A phenylalanine on a helix, with acidic residues close by, is the most distinctive feature of this site on RsmD, a 16S rRNA (guanine(966)-N(2))-methyltransferase from Bacillota. The binder is a nanobody. All structures here are computed rather than measured, and every verdict on binding is a prediction drawn from a modeled interface.

Target sequence: MRVIAGTARRLTLKTLDSMDTRPTQDRIKETLFNMLQFDIPDVEFLDLFAGSGGIGIEALSRGARFAVFSDNNKAAAECIRENLRHTRLTERAELIQGDYMMALNRLRNRGHHFGIVFIDPPYGQGLERKALSLLHGMDYVSEDTLFIIEAALRDDFWDAEALGYEIIREKIYKSNKHVFLRQK

Starting nanobody: EVQLVESGGGLVQPGGSLRLSCAASGFTFSRHAMSWVRQAPGKGLEWIGRITYYGTTTYNPSLKSLVTISRDNSKNTLYLQMNSLRAEDTATYYCARALFAAIVFPVLGLGYWGQGTTVTVSS

In silico complex, binder last:
């Protein structure tokens, strides 16, 4: 996986899985950030279930003000630290190693105002729904926050309204999609 | 109730300048990003730019040289300064809350919008 644009453009990122270096993954990231290109400057970005940090690092490279990375996996946390060091983005980043529920609670009352929240958990465990439910009404998100979920193609998010969210766009890829939501 | 009221529109000659205002009420203005959008007669919506509550601006590249967005949080007011106006800048101009450039084209109903102010550029 590589940084596609911005201050860290063309730098190669360490990954947890060789599948993360596939050209399809880079194309999906490029498509996403081309859609977000005018929304990224000076934004606070939350990369929940961050893995190697590829999404949050791309946001920082393209001019996000600050990014918080969360992952409970120790190897993922170390990978994020190395990638932040390599890209020289450590000073505009915070890493929270731990359970996503603990991370979301820890962010309260710290003066954050996330403009974009990215959520990419393992499929089929309902973690995206639990995260959206916990995020609703937190002092660091609002009606102005764009929530983006990487999801299986067949997940229609029929329950989004019951969770307090509105689907505002979907972007379909060959094997997955990005679902864009806003808090109601 | 959220209210956004645009003003400052009118007739201006080509090459002229105009400053639009947007008075905001019903929400904590200083904690929200704000946007300007326009609609020329018979055309779709065109995103002009956005200003964060930190004061950082992002512009549509096609308009960047013509416009400046600013805000005065003490007066709950958003501004659009337009310079070197051309006939194609004739439009209704709207201020808006809670819009993303990524989604502005399909969705008038996702944010709070003013009623607009009309700018006519004509010799």
């Amino acid at each position: 996986m590589r940084v596609i644009a911005g201050t860290a453009r063309r730098l190669t990122l360490k990954t947890l899985d060789s599948m993360d270096t596939r050209p399809t993954q880079d194309r999906i990231k490029e498509t996403l950030f081309n859609m977000l290109q005018f929304d990224i400057p000076d934004v606070e970005f939350l990369d929940l279930f961050a893995g190697s940090g590829g999404i949050g690092i791309e946001a920082l490279s393209r001019g996000a003000r600050f990014a918080v990375f969360s992952d409970n996996n120790k190897a993922a946390a170390e990978c994020i630290r190395e990638n932040l060091r390599h890209t020289r983005l450590t000073e505009r980043a915070e890493l929270i190693q731990g359970d996503y529920m603990m991370a979301l609670n820890r962010l309260r009352n710290r003066g954050h105002h996330f403009g974009i929240v990215f959520i990419d958990p393992p499929y089929g465990q309902g973690l995206e729904r639990k995260a959206l439910s916990l995020l609703h009404g937190m002092d660091y998100v609002s009606e102005d926050t764009l929530f983006i979920i990487e999801a299986a193609l067949r997940d229609d998010f029929w329950d989004a309204e019951a969770l307090g969210y509105e689907i505002i766009r979907e972007k379909i890829y060959k094997s997955n999609k990005h679902v864009f939501l806003r808090q109601k | 109730e959220v209210q956004l009221v645009e003003s400052g529109g009118g007739l201006v000659q080509p090459g002229g300048s105009l400053r639009l205002s947007c008075a905001a009420s019903g929400f904590t203005f200083s904690r929200h990003a704000m946007s300007w959008v326009r609609q020329a007669p018979g055309k779709g919506l065109e995103w002009i730019g956005r200003i964060t509550y930190y004061g950082t601006t992002t512009y549509n590249p096609s308009l960047k040289s013509l416009v400046t967005i600013s805000r005065d949080n003490s007066k709950n007011t958003l501004y659009l300064q337009m310079n070197s106006l051309r006939a194609e800048d004739t439009a209704t101009y709207y201020c808006a809350r809670a819009l993303f450039a990524a989604i502005v084209f399909p969705v008038l109903g996702l944010g709070y919008w003013g009623q607009g102010t009309t700018v006519t550029v004509s010799s």

Numbering runs sequentially along each chain, with no antibody scheme. The phenylalanine is target Phe38, and binder Trp47, Thr58, Pro61 and Ala101 initially gather around it. CDR2 hydrogen-bonds to target Asp42 and Glu44, while CDR3 reaches from the helix to nearby strands. Each trial alters the reference, the best design so far.

Trial 1 changes glycine 111 to arginine in CDR3 and is predicted to boost binding greatly. The glycine only grazes target Arg182. Arginine lies against that residue, forms a salt bridge with target Glu166 and hydrogen-bonds to the backbone of Gln183. These gains apparently outweigh both the nearby positive charge and the loss of packing between binder His32 and target Asp144. This design becomes the reference.

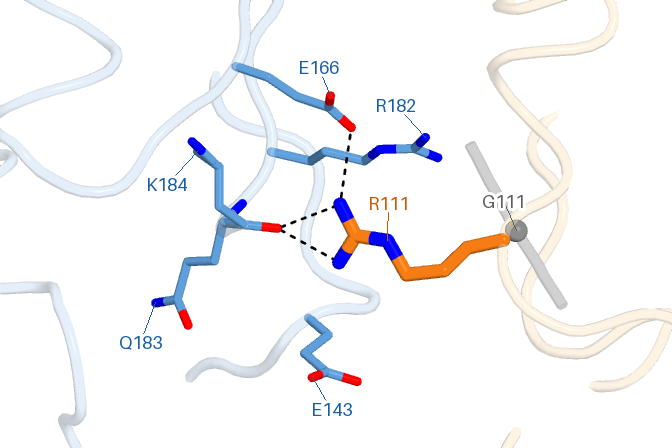
Glycine 111 to arginine near target Glu166, Arg182 and Gln183, with the old residue gray, the new one orange and the target's residues blue. Only one of the repeated predictions is pictured each time, with dashes for its possible hydrogen bonds; the text goes by what most predictions agree on, which may be fewer bonds.

Trial 2 pairs threonine 56 to serine in CDR2 with glycine 109 to tyrosine in CDR3, and the calculation disfavors it. Serine preserves the contacts with target Asp42. Tyrosine keeps a backbone hydrogen bond to target Arg182, packs against Ile168 and bonds to that residue's backbone. The contacts do not explain the setback, and neither substitution is kept.

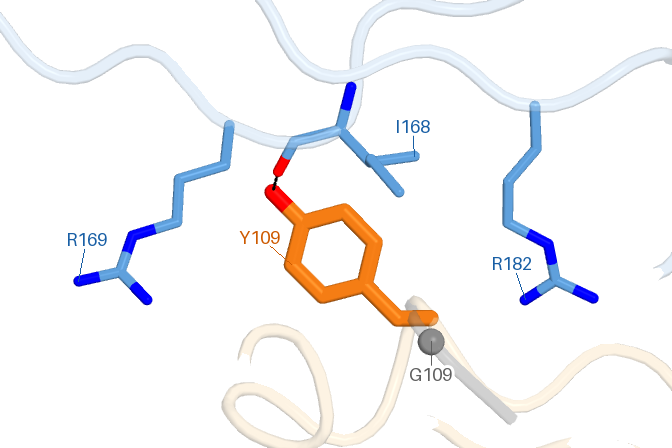
Glycine 109 to tyrosine, with target Ile168, Arg169 and Arg182.

In trial 3, threonine 58 to serine in CDR2 and arginine 111 to histidine are together predicted to diminish binding sharply. Serine stays against target Phe38 and adds a hydrogen bond to its backbone. Histidine bonds to target Arg182 but gives up the links to Glu166 and Gln183. That loss is the likelier cause, though the pairing prevents a firm assignment.

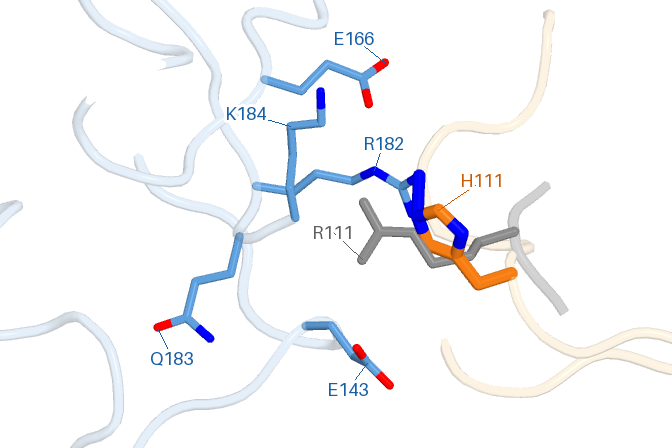
Arginine 111 to histidine beside target Glu166, Arg182 and Gln183.

Trial 4, phenylalanine 100 to arginine in CDR3, is strongly disfavored by the calculation. The ring rests on target Asp39 and Leu146, whereas arginine keeps Asp39 but leaves Leu146 to touch Gly115 and bond to its backbone. A polar contact seems a poor exchange for covering a hydrophobic strand residue.

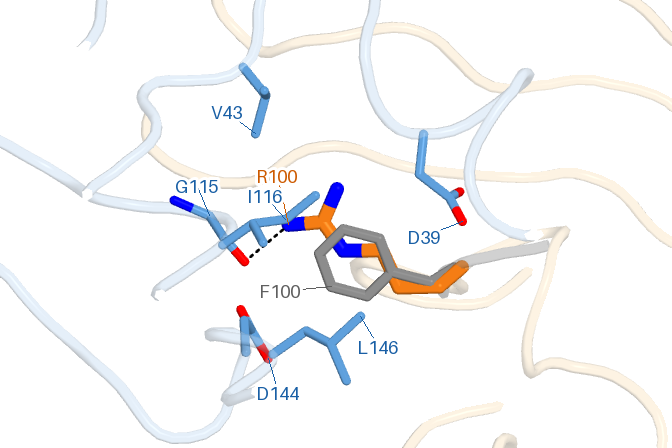
Phenylalanine 100 to arginine among target Asp39, Gly115 and Leu146.

Trial 5 takes arginine 111 to threonine, which is predicted to diminish binding greatly. Threonine hardly reaches target Arg182, and the bonds to Glu166 and Gln183 vanish. A short, neutral side chain presumably cannot span this gap.

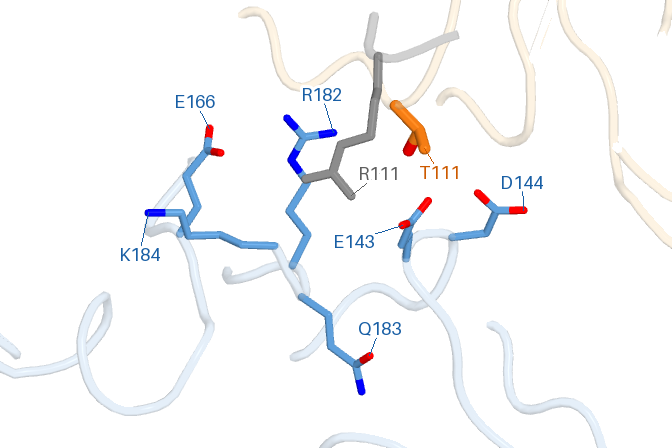
Arginine 111 to threonine, with target Glu166, Arg182 and Gln183.

Arginine 111 to serine, in trial 6, is heavily disfavored by the calculation. Serine forfeits the same bonds as threonine. Binder Tyr53 and Tyr54 gain contacts with target His113 and Glu44, evidently too little to compensate.

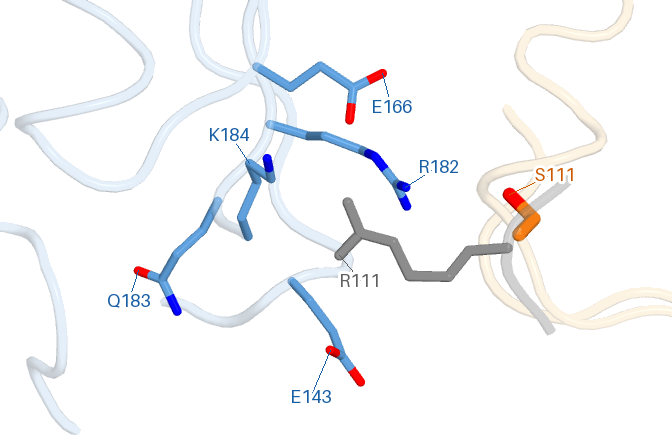
Arginine 111 to serine near target Glu166, Arg182 and Gln183.

Trial 7 combines alanine 102 to leucine in CDR3 with arginine 111 to serine and is predicted to diminish binding markedly. Leucine adds packing against target Met35 and Phe180, keeping the backbone hydrogen bond to Asp39 but losing the one to Arg169. Serine again sheds the arginine's bonds. Since serine alone is so costly, this result says little about leucine.

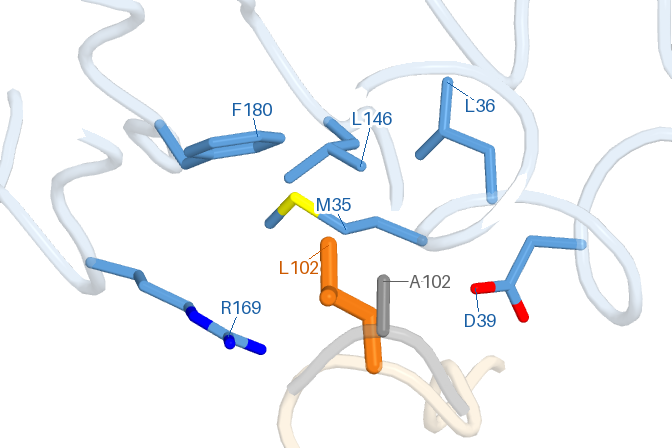
Alanine 102 to leucine among target Met35, Asp39, Arg169 and Phe180.

Trial 8 changes histidine 32 to tyrosine in CDR1 and arginine 50 to tyrosine in CDR2, a pair strongly disfavored by the calculation. In the reference, binder His32 just brushes target Asp144, while binder Arg50 forms a salt bridge with target Asp39 and bonds to the Phe38 backbone. The variant cannot be placed reliably on the target, so loss of the arginine's contacts is only a plausible cause.

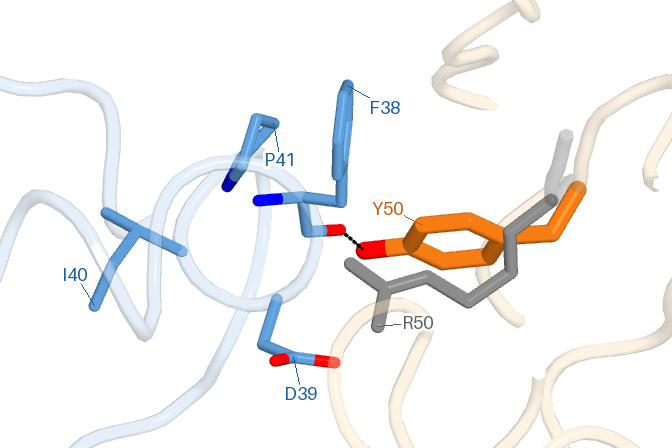
Arginine 50 to tyrosine, with target Phe38, Asp39 and Pro41.

In trial 9, threonine 52 to lysine in CDR2 is predicted to diminish binding severely. Threonine sits against target Asp42 and hydrogen-bonds to it. Lysine might seem a natural partner for an aspartate, yet no trustworthy model of the complex emerges. Perhaps the space suits only a compact side chain.

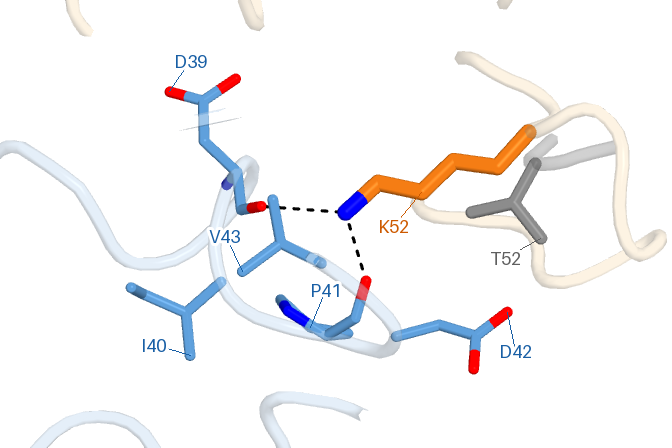
Threonine 52 to lysine beside target Pro41 and Asp42.

Trial 10 brings alanine 101 to valine together with alanine 102 to leucine, and the calculation favors it. Valine maintains the contacts with target Phe38 and Asp39. Leucine keeps its backbone bond to target Asp39 and trades the one to Arg169 for packing against Arg169 and Phe180. Next door, binder Ile103 moves from target Ile168 to Met35, where it packs and forms a hydrogen bond between backbones. Larger hydrophobic residues probably fill the space between helix and strands better. Both substitutions join Arg111 in the reference.

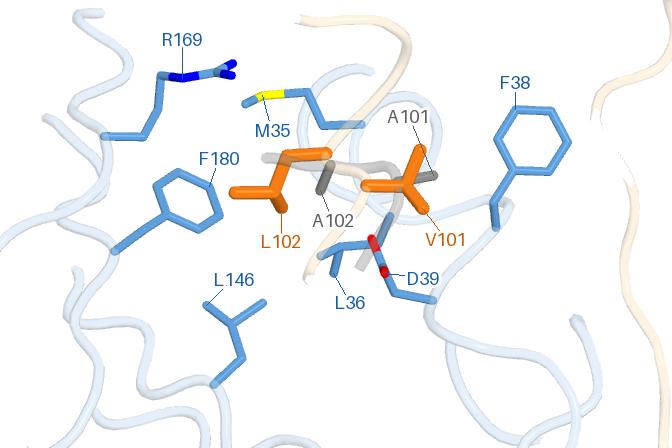
Alanine 101 to valine and alanine 102 to leucine, with target Met35, Phe38, Asp39, Arg169 and Phe180.

Trial 11, arginine 111 to tryptophan, is predicted to diminish binding greatly. Tryptophan still leans on target Arg182 but loses Glu166, Gln183 and Lys184, and binder Gly109 loses its backbone bond to target Arg182. Bulk alone appears unable to replace a long, charged hydrogen-bond donor.

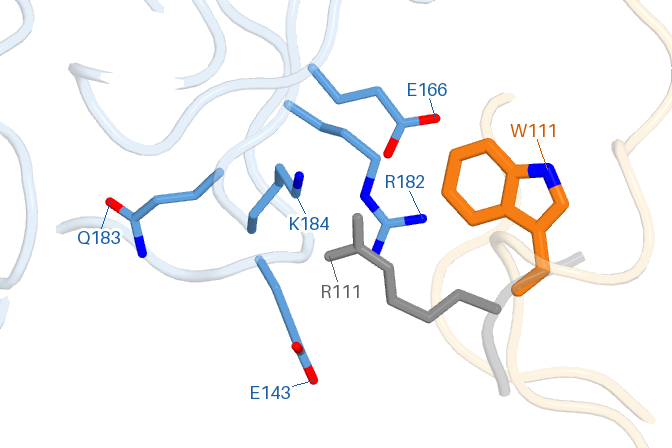
Arginine 111 to tryptophan near target Glu166, Arg182, Gln183 and Lys184.

Trial 12 joins threonine 58 to serine with isoleucine 103 to phenylalanine and is predicted to boost binding. Serine only skims target Phe38 and Pro41. Phenylalanine retains the contacts with target Met35 and extends across Gln37 and Phe38. Binder Thr52, Leu102 and Phe105 gain packing, although His32 and Tyr54 lose hydrogen bonds. Broader coverage of the helix may explain the gain, but neither substitution is tested alone. Both enter the reference.

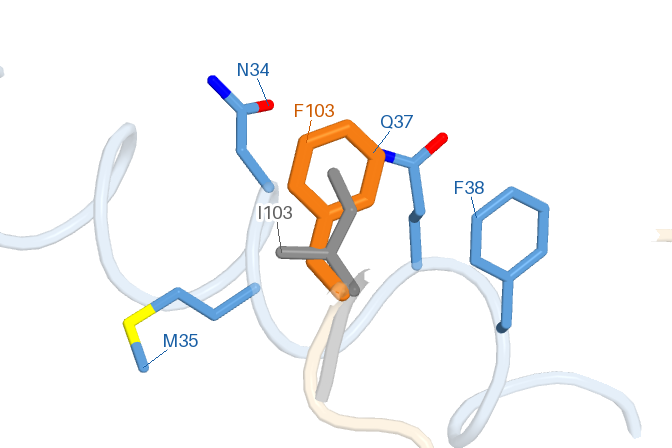
Isoleucine 103 to phenylalanine, with target Met35, Gln37 and Phe38.

In trial 13, phenylalanine 100 to glutamine plus leucine 102 to aspartate is strongly disfavored by the calculation. By now the ring lies across target Asp144, Thr145, Leu146, Ile168 and Arg182, whereas glutamine scarcely meets the target. Aspartate gains a salt bridge with target Arg169 but loses leucine's packing and backbone bonds, and binder Val101 loses its hold on the helix. The new charge pair seems no match for the lost hydrophobic contact.

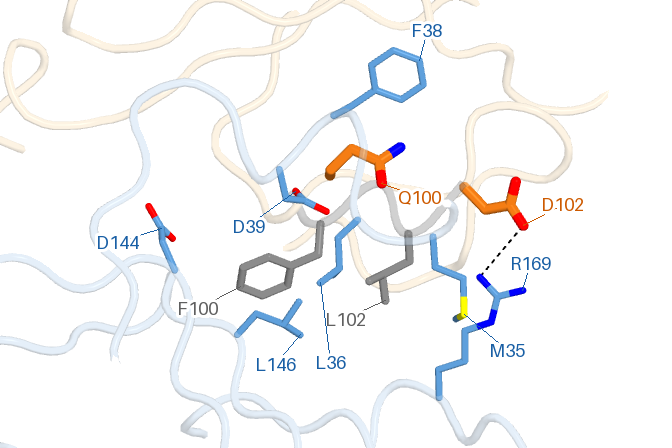
Phenylalanine 100 to glutamine and leucine 102 to aspartate among target Met35, Asp39, Leu146 and Arg169.

Trial 14 changes alanine 98 to glycine in CDR3 and is predicted to diminish binding. Without the methyl group, contact with target Asp144 fades, and binder Leu102 and Phe105 lose contacts too. Glycine's flexibility may loosen the loop beyond the altered position.

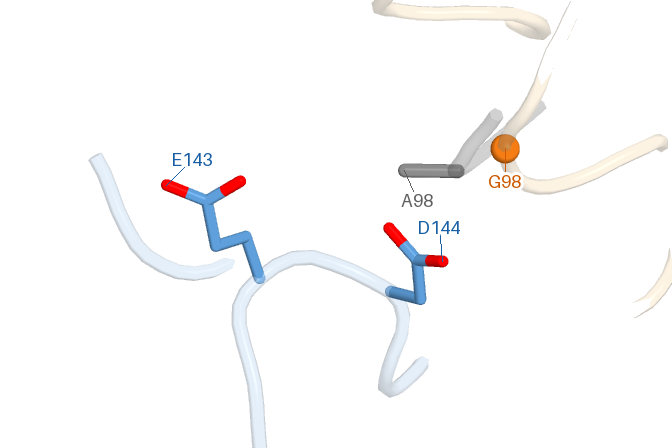
Alanine 98 to glycine beside target Glu143 and Asp144.

Trial 15 couples arginine 50 to tyrosine with leucine 102 to methionine, and the calculation disfavors it heavily. In the reference, the arginine bonds to the backbone of target Phe38, and the leucine nestles against Ile168, Arg169 and Phe180. The variant's placement is too uncertain to show what replaces these contacts. Trial 8 shares the tyrosine, which casts suspicion on it without isolating it.

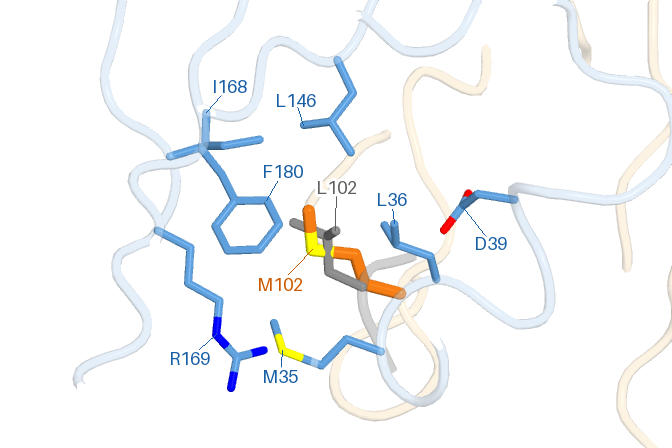
Leucine 102 to methionine, with target Ile168, Arg169 and Phe180.

In trial 16, leucine 99 to phenylalanine in CDR3 and arginine 111 to glutamine are predicted to diminish binding sharply. Either residue at binder position 99 makes only glancing contact with target Asp39. The reference arginine now forms its salt bridge with target Glu143, while also contacting Gln183 and Lys184. Glutamine merely rests against Glu143, so the missing charge and reach are again the probable cause.

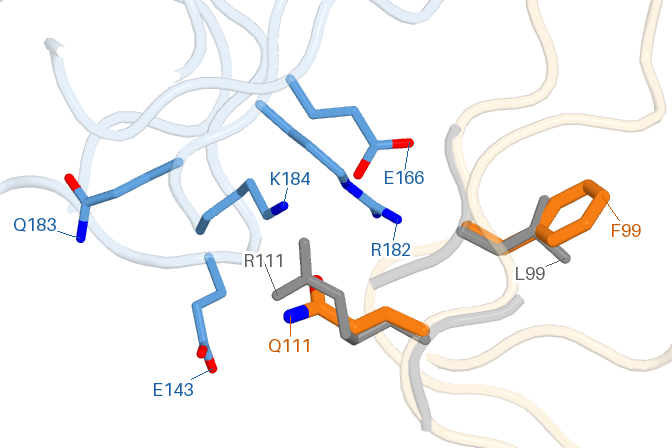
Leucine 99 to phenylalanine and arginine 111 to glutamine, with target Glu143, Gln183 and Lys184.

Trial 17, arginine 50 to lysine with serine 58 to arginine, is predicted to leave binding about the same. Lysine preserves the hydrogen bond to the backbone of target Phe38, and the new arginine lies against Phe38 and Pro41. The added packing brings no clear net benefit, and the reference stands.

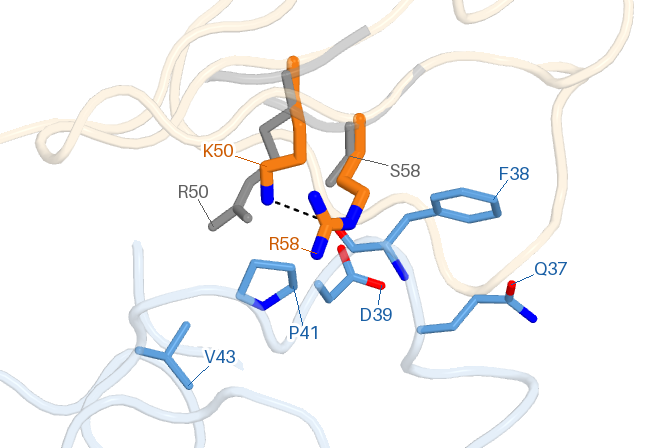
Arginine 50 to lysine and serine 58 to arginine near target Phe38, Asp39 and Pro41.

The best design overall comes from trial 12 and is strongly favored over the start by the calculation. It carries threonine 58 to serine, alanine 101 to valine, alanine 102 to leucine, isoleucine 103 to phenylalanine and glycine 111 to arginine, and its interface is modeled with confidence.

Final nanobody: EVQLVESGGGLVQPGGSLRLSCAASGFTFSRHAMSWVRQAPGKGLEWIGRITYYGTTSYNPSLKSLVTISRDNSKNTLYLQMNSLRAEDTATYYCARALFVLFVFPVLGLRYWGQGTTVTVSS

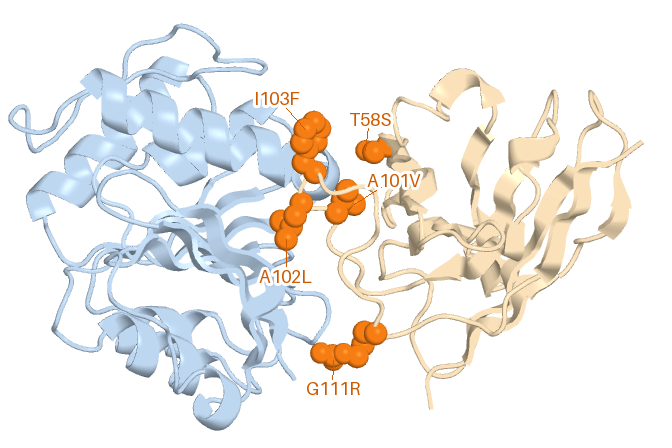
The whole final complex, with the target pale blue, the binder pale orange and side chains that differ from the start as orange spheres.

Against this target, the predictions favor a hydrophobic CDR3 center with polar anchors around it. Binder Phe100 and Leu102 cover the strands at target Leu146, Ile168 and Phe180. Binder Val101, Phe103 and Phe105 join framework Trp47 and Pro61 around target Phe38, while the CDR3 backbone bonds to target Met35 and Asp39. The clearest single preference is arginine at binder position 111, long enough to reach target Glu143 or Glu166 and the Gln183 backbone. The calculation also prefers threonine to lysine at binder position 52 and alanine to glycine at 98, and it appears to accept arginine or lysine at 50.

The predictions argue against replacing binder Arg111 with a small, neutral or aromatic residue, against polar or charged side chains in the hydrophobic center and, less certainly, against tyrosine at position 50. Although the site is rich in acidic residues, added positive charge is disfavored where it displaces a side chain that already fits closely.